Student: A proline sits on a strand in the binding site of this target, a bacterial HicA family toxin from a type II toxin-antitoxin system. How does the minibinder meet it?

Target: MRVLSGKAVCQILKRHGFVQIRQRGSHVIMQKKSSNSTITVPVPNHSELKIGTLRSIIRQCGIAKAEFD

Starting binder: ESRERRIRRIAKRRALRFILENAARKDEIIAALSPEVAAAYRMLVGMYIEEGEDDSEESVESSQMLDVFVDLIREEAKQSEIHREIYDAIFGGL

Backbone model:
């Protein structure tokens, strides 16, 4: 089981077309706009994300789970 | 405890209550919310309904996501009927 930081998750998201649109307290708000949709994902700015949190981010972002290994 | 801290504590508890009470209509709610509010709502559904509540209920991550959600609802109460409904549920009488 791989432990990921919020920074690492944001880097993966950036490679897949997400950009940081703002920071809200302890969260970085990442957003990807496409022709038909906008996907927005709040990422905790923590050095280690809980596995449940990481699963929820992966579920929201539409990126293949293998990209987070 | 200051009045503002008490209001925030109550607002966060009411926000969680709203999400849990409306679990059956979560997809409809999420689809009608603005992008940032929807993202926070969906994260909370993931934490408290989908991934299991015992590990997440008092975690720093879930508490902070409730803070984000409450702040977003306060800012966006006028965006639509659903934003107003949630605002009233969270802040009514406060």
């Amino acid at each position: 089981m791989r432990v990921l930081s919020g920074k690492a998750v944001c880097q993966i998201l950036k490679r897949h077309g997400f950009v940081q649109i703002r920071q809200r307290g302890s969260h970085v708000i990442m957003q990807k706009k496409s022709s038909n949709s906008t996907i927005t994902v709040p990422v905790p700015n923590h050095s280690e994300l809980k596995i449940g949190t990481l699963r929820s981010i992966i579920r929201q972002c539409g990126i293949a789970k293998a990209e987070f290994d | 405890e200051s009045r503002e801290r008490r209001i925030r504590r109550i607002a966060k508890r009411r926000a969680l209550r709203f999400i849990l009470e409306n679990a059956a209509r979560k997809d409809e709610i999420i689809a009608a919310l603005s992008p940032e509010v929807a993202a926070a709502y969906r994260m909370l559904v993931g934490m408290y309904i989908e991934e299991g509540e015992d590990d997440s209920e008092e975690s720093v991550e879930s508490s902070q996501m409730l803070d984000v959600f409450v702040d977003l609802i306060r800012e966006e109460a006028k965006q639509s009927e659903i934003h107003r409904e949630i605002y009233d549920a969270i802040f009514g009488g406060l």

Tutor: That is target Pro42, which binder helices 3 and 4 both contact. All structures and binding effects here are computed predictions, not experimental findings. Each design is compared with its parent, the best so far.

Student: Binder Met47, in helix 3, only grazes target Thr53 and Ser56. Would Met47 to Gln hurt the binder's grip?

Tutor: No, predicted binding holds about steady. Gln47 grazes Thr53, and binder Ser59 eases off target Lys50. Such light contacts probably contribute little. The parent stays.

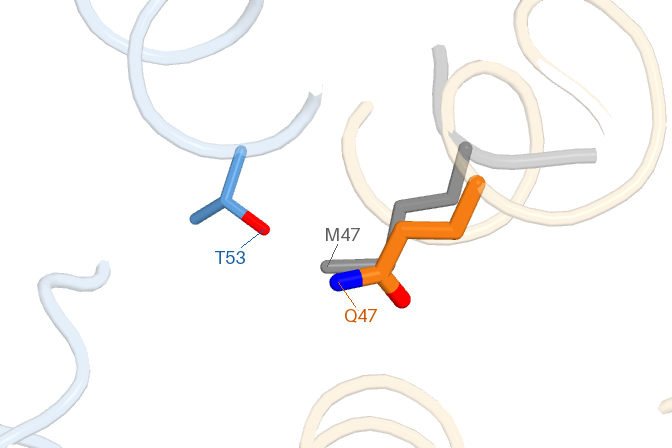
Met47 to Gln beside target Thr53, with the old side chain gray, the new one orange and the target's residues blue. Each close-up shows one of several predicted models, with close polar atoms joined by dashes; the description keeps to bonds found in a majority of the models.

Student: Binder Ala39 in helix 3 rests against target Thr40 and Pro42, and binder Val68 in helix 4 against target His27. Ala39 to Gly with Val68 to Ile would impair recognition. True?

Tutor: Not true; predicted recognition improves greatly, and this becomes the parent. Gly39 skims target Thr40, Pro42 and Gln60, while Ile68 reaches target Arg24 as well as His27. Losing a methyl may let helix 3 settle while the larger isoleucine fills space, but neither replacement can be credited alone.

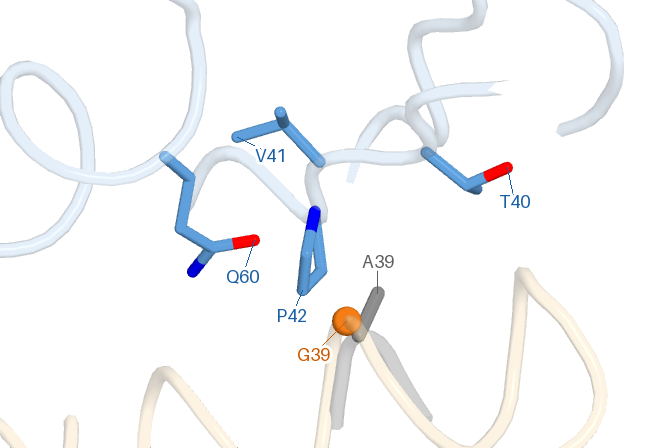
Ala39 to Gly, with target Thr40, Val41, Pro42 and Gln60.

Student: Binder Glu53, in a loop, forms a salt bridge with target Lys50. Does Glu53 to Tyr gain or lose affinity?

Tutor: It loses predicted affinity and is dropped. The binder shifts, and Tyr53 lies against target Gly52, hydrogen bonding to its backbone. An acid may suit this positively charged neighborhood better than a bulky ring.

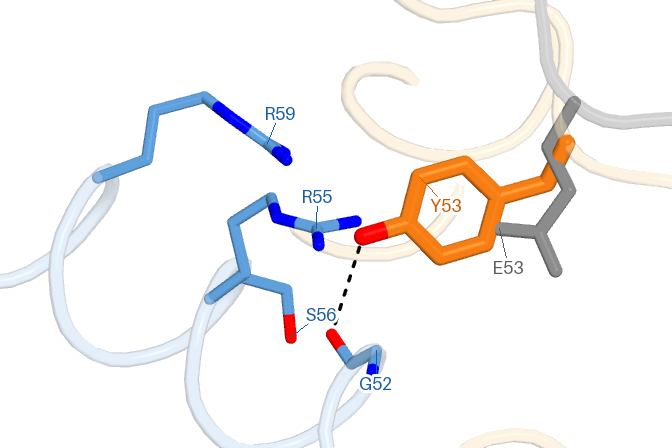
Glu53 to Tyr near target Gly52, Arg55, Ser56 and Arg59, with the old binder overlaid on the new pose.

Student: Binder Arg13, in helix 1, has no lasting target contact. Briefly: Arg13 to Lys and binding?

Tutor: No real effect is predicted, so the parent stays. Lysine keeps the charge and likewise makes no lasting contact.

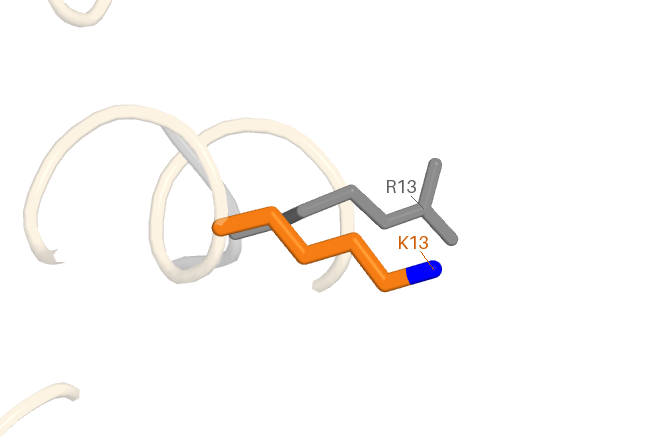
Arg13 to Lys, with no target residue close enough to draw.

Student: Binder Ser59, in a loop, brushes target Lys50. What does Ser59 to Glu do to affinity?

Tutor: Nothing meaningful in the prediction, and Ser59 stays. The binder shifts, but Glu59 still only brushes Lys50. Nearby opposite charges do not guarantee a salt bridge.

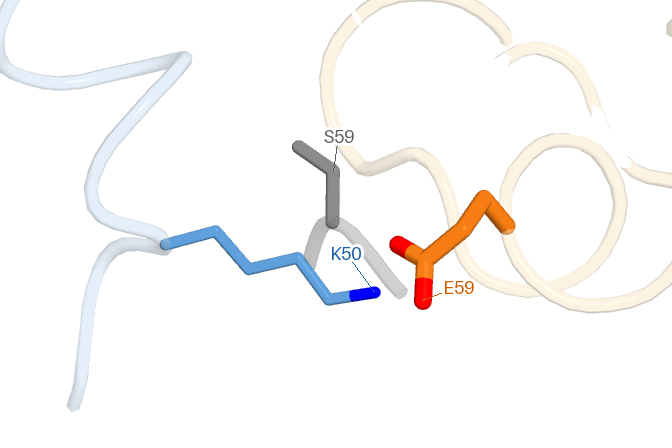
Ser59 to Glu near target Lys50, with the old binder overlaid on the new pose.

Student: Binder Leu72, in helix 4, leans on target Arg24. Does Leu72 to Met make the binder stick better?

Tutor: Yes, predicted binding improves, making this the parent. In a shifted pose, Met72 meets target His27 and Pro42, and binder Met47 gains contact with target Ser56, though binder Glu36 loses its salt bridge to Arg24. The longer, flexible side chain may reach the ring surfaces more easily.

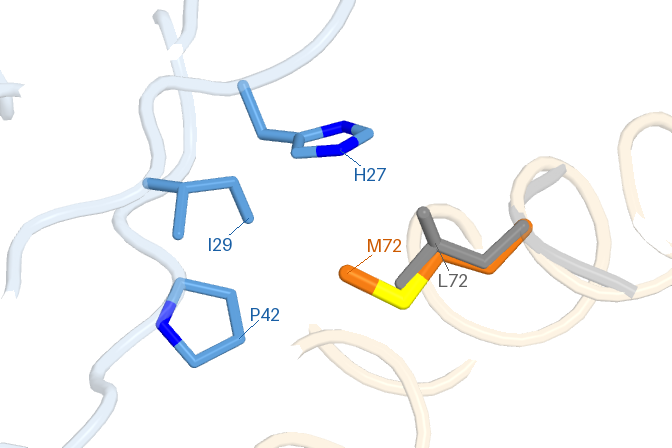
Leu72 to Met near target His27, Ile29 and Pro42, with the old binder overlaid on the new pose.

Student: So binder Met47 now touches target Ser56. Binder Gln64, in helix 4, nestles among target Pro44, His46, Leu49 and Lys50, hydrogen bonding to Thr53 and the backbones of Glu48 and Lys50. Would Met47 to Gln with Gln64 to Asp hurt the grip?

Tutor: Yes, it is predicted to weaken binding, and neither is kept. Gln47 retains Ser56 and hydrogen bonds to the backbone of target Gly52. Asp64 touches Pro44, hydrogen bonds to His46 and forms a salt bridge with Lys50, but loses glutamine's hydrogen bonds. That loss is the likelier cause, since Met47 to Gln alone was neutral, albeit in an earlier parent.

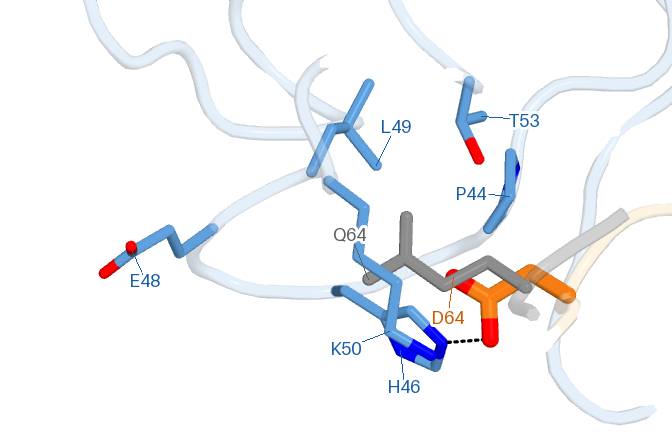
Gln64 to Asp among target Pro44, His46, Glu48, Leu49, Lys50 and Thr53.

Student: In this parent, binder Glu53 merely skims target Gly52. Glu53 to Tyr would impair recognition here. True?

Tutor: True, predicted recognition suffers, so Glu53 stays. Tyr53 again contacts Gly52 and hydrogen bonds to its backbone. With no salt bridge to lose this time, the contacts do not explain the result; longer-range attraction to the acid may matter.

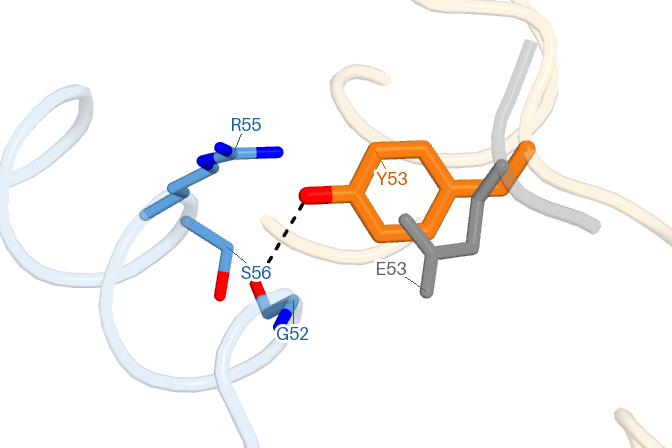
Glu53 to Tyr, with target Gly52, Arg55 and Ser56.

Student: The backbone of binder Gly39 now hydrogen bonds to target Gln60, and binder Ile68 touches target His27 and Pro44. Does Gly39 to Ala with Ile68 to Val gain or lose affinity?

Tutor: It loses a great deal of predicted affinity, so the parent stands. The pose moves, Ala39 meets target Thr40 without the Gln60 bond, and Val68 contacts target Arg24 and His27. This reversal supports the glycine and isoleucine pair without separating their contributions.

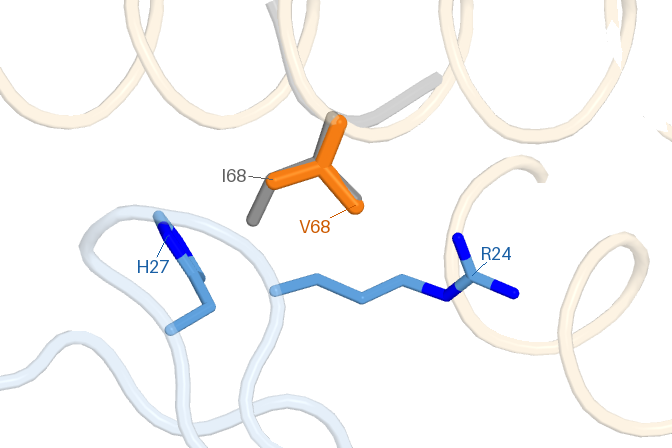
Ile68 to Val near target Arg24 and His27, with the old binder overlaid on the new pose.

Student: Binder Met65, in helix 4, sits against target Pro44 and Thr53. Briefly: Met65 to Ile and binding?

Tutor: It sharply impairs predicted binding and is dropped. Ile65 meets target His27 and Pro42 as the binder shifts, and binder Gly39 and Met43 lose their hydrogen bond and packing, respectively, with target Gln60. Isoleucine branches right beside the backbone, which may fit this helical position poorly.

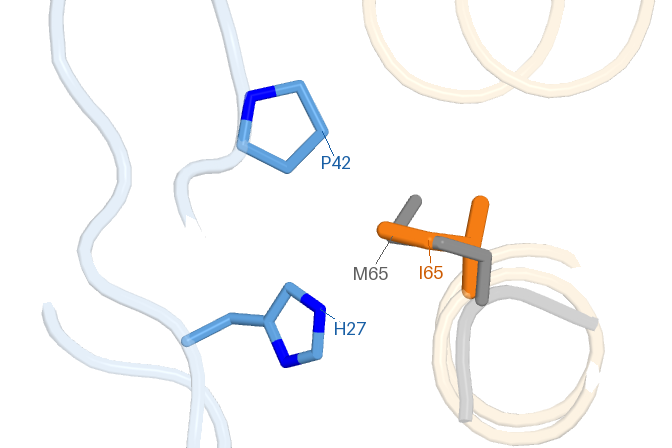
Met65 to Ile near target His27 and Pro42, with the old binder overlaid on the new pose.

Student: Binder Glu36, in helix 3, contacts target Ile29 and forms a salt bridge with Arg22, while binder Met72 covers target His27 and Pro42. What does Glu36 to Tyr with Met72 to Asp do to affinity?

Tutor: It lowers predicted affinity severely, and the parent stays. No reliable pose emerges, so the new contacts are unknown. Removing a salt bridge or putting charge against a proline could each be costly.

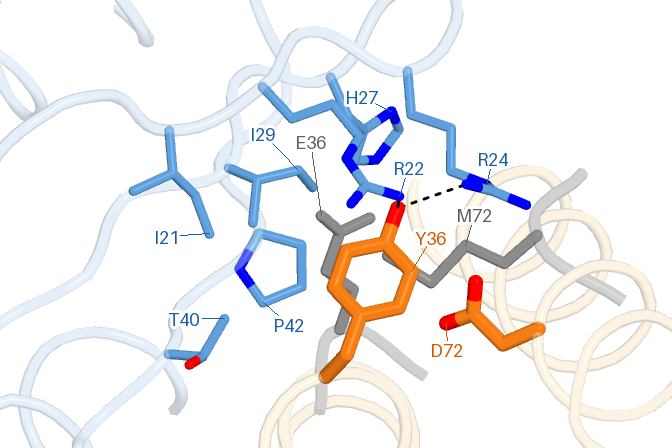
Glu36 to Tyr and Met72 to Asp, with target residues including Arg22, Arg24, His27, Ile29 and Pro42.

Student: Binder Gln64 still hydrogen bonds to target Thr53 and the loop backbone at Glu48 and Lys50. Does Gln64 to Tyr make the binder stick better?

Tutor: No, predicted binding is much worse, so Gln64 stays. Tyr64 only rests on target His46. Like aspartate, it apparently cannot stand in for an amide that both donates and accepts hydrogen bonds at that reach.

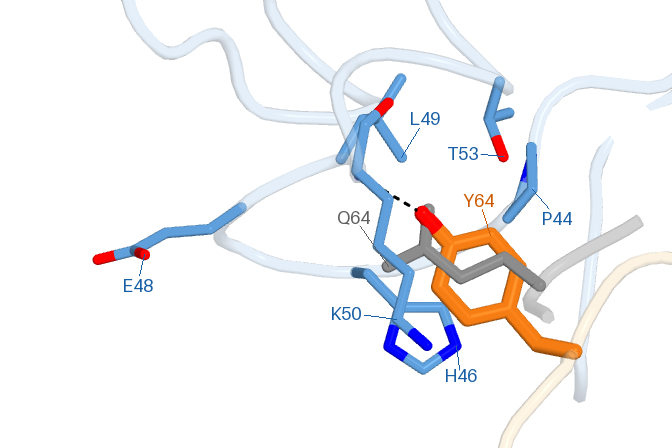
Gln64 to Tyr among target Pro44, His46, Glu48, Leu49, Lys50 and Thr53.

Student: Binder Met43, in helix 3, fits against target Pro42, Ser56, Ile57 and Gln60, and binder Ile68 against target His27 and Pro44. Would Met43 to Ile with Ile68 to Val hurt the grip?

Tutor: Yes, predicted binding weakens greatly, and both are dropped. In a shifted pose, Ile43 keeps only Pro42, while Val68 touches target Arg24 and His27. Isoleucine probably lacks the reach to span the target's strand and helix, but the valine may share the blame.

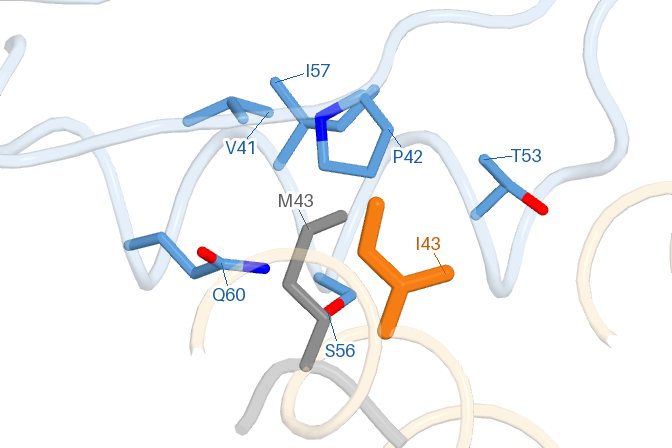
Met43 to Ile, with target residues including Pro42, Ser56, Ile57 and Gln60.

Student: Binder Ser62, in helix 4, grazes target Lys50. Ser62 to Asn would impair recognition. True?

Tutor: Not true; predicted recognition stays about level, and the parent is unchanged. Asn62 also just grazes Lys50, suggesting a peripheral position.

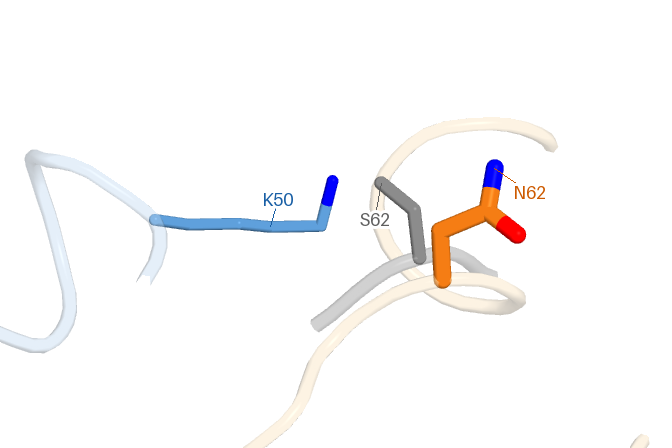
Ser62 to Asn beside target Lys50.

Student: Binder Met65 still lies against target Pro44 and Thr53. Does Met65 to Leu gain or lose affinity?

Tutor: It gains predicted affinity and becomes the parent. The pose shifts, Leu65 meets target His27 and Pro42, and the backbone of binder Met43 hydrogen bonds to target Gln60. Isoleucine reached the same partners, so shape is the likely difference: leucine branches farther from the backbone and sits more comfortably in a helix.

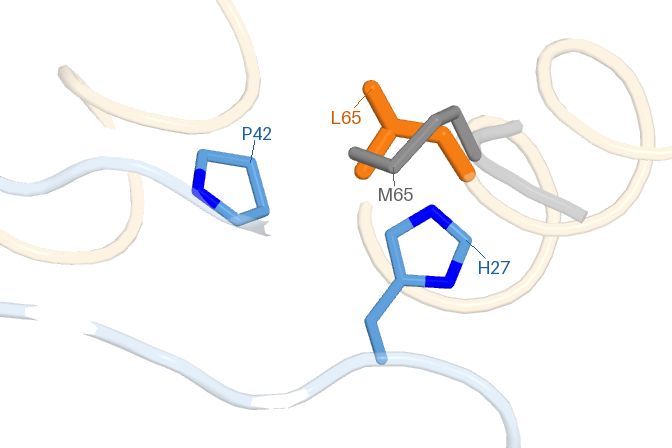
Met65 to Leu near target His27 and Pro42, with the old binder overlaid on the new pose.

Student: Binder Glu36 now touches target Ile21 and Ile29 and forms salt bridges with Arg22 and Arg24. Binder Glu51, also in helix 3, touches target Gly52 and pairs with Arg55 and Arg59. Briefly: Glu36 to Trp with Glu51 to Asp, and binding?

Tutor: Predicted binding is badly impaired, and neither is kept. There is no dependable pose to inspect. Tryptophan removes a charge and aspartate shortens the reach of another, so either could disrupt the arginine pairing.

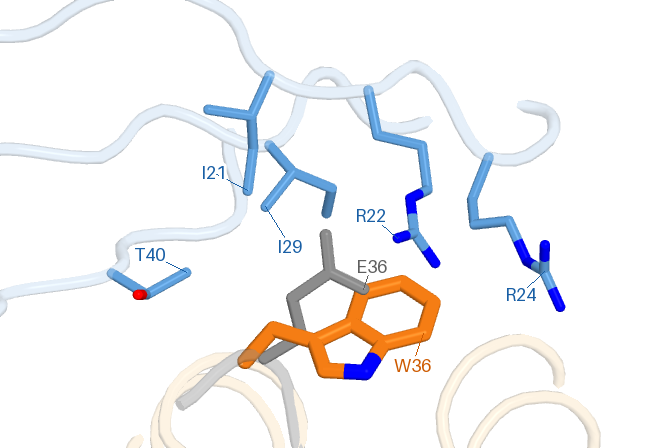
Glu36 to Trp, with target Ile21, Arg22, Arg24, Ile29 and Thr40.

Student: Which design comes out best overall?

Tutor: The one carrying Ala39 to Gly, Met65 to Leu, Val68 to Ile and Leu72 to Met. It is predicted to bind far better than the start, with a confidently modelled interface.

Final binder: ESRERRIRRIAKRRALRFILENAARKDEIIAALSPEVAGAYRMLVGMYIEEGEDDSEESVESSQLLDIFVDMIREEAKQSEIHREIYDAIFGGL

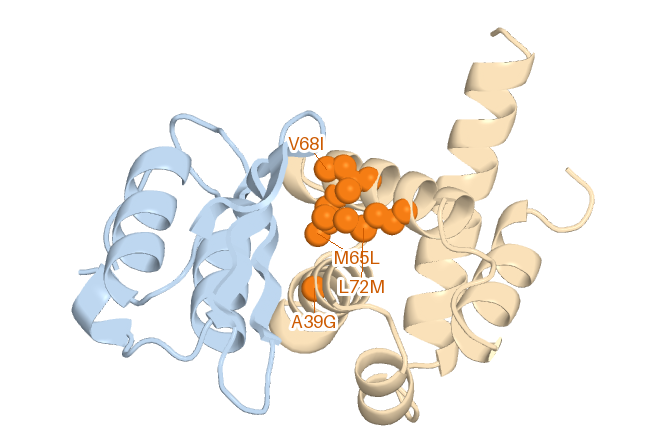
The whole final complex, with the target pale blue, the binder pale orange and side chains that differ from the start as orange spheres.

Student: What does this target want from a binder?

Tutor: The predictions favor a nonpolar center flanked by acids, supplied by helices 3 and 4. In the center, the long binder Met43 spans target Pro42 and Ile57, and binder Leu65 covers target His27 and Pro42. Tiny Gly39 and bulkier Ile68 are favored as a pair, and flexible Met72 ends up against target Arg24.

Around that center, binder Glu36 pairs with target Arg22 and Arg24, and binder Glu51 with target Arg55 and Arg59. Binder Glu50 and Glu75 add salt bridges, and binder Glu61 engages target Lys50 and Thr53, though no replacement tests those acids. Binder position 64 favors glutamine, which finally hydrogen bonds to target Ser26 and His46.

The predictions disfavor isoleucine at binder position 65 and tyrosine at 53 or 64. Judging only from paired replacements, they also caution against aromatics at 36, isoleucine at 43, and aspartate at 51, 64 or 72.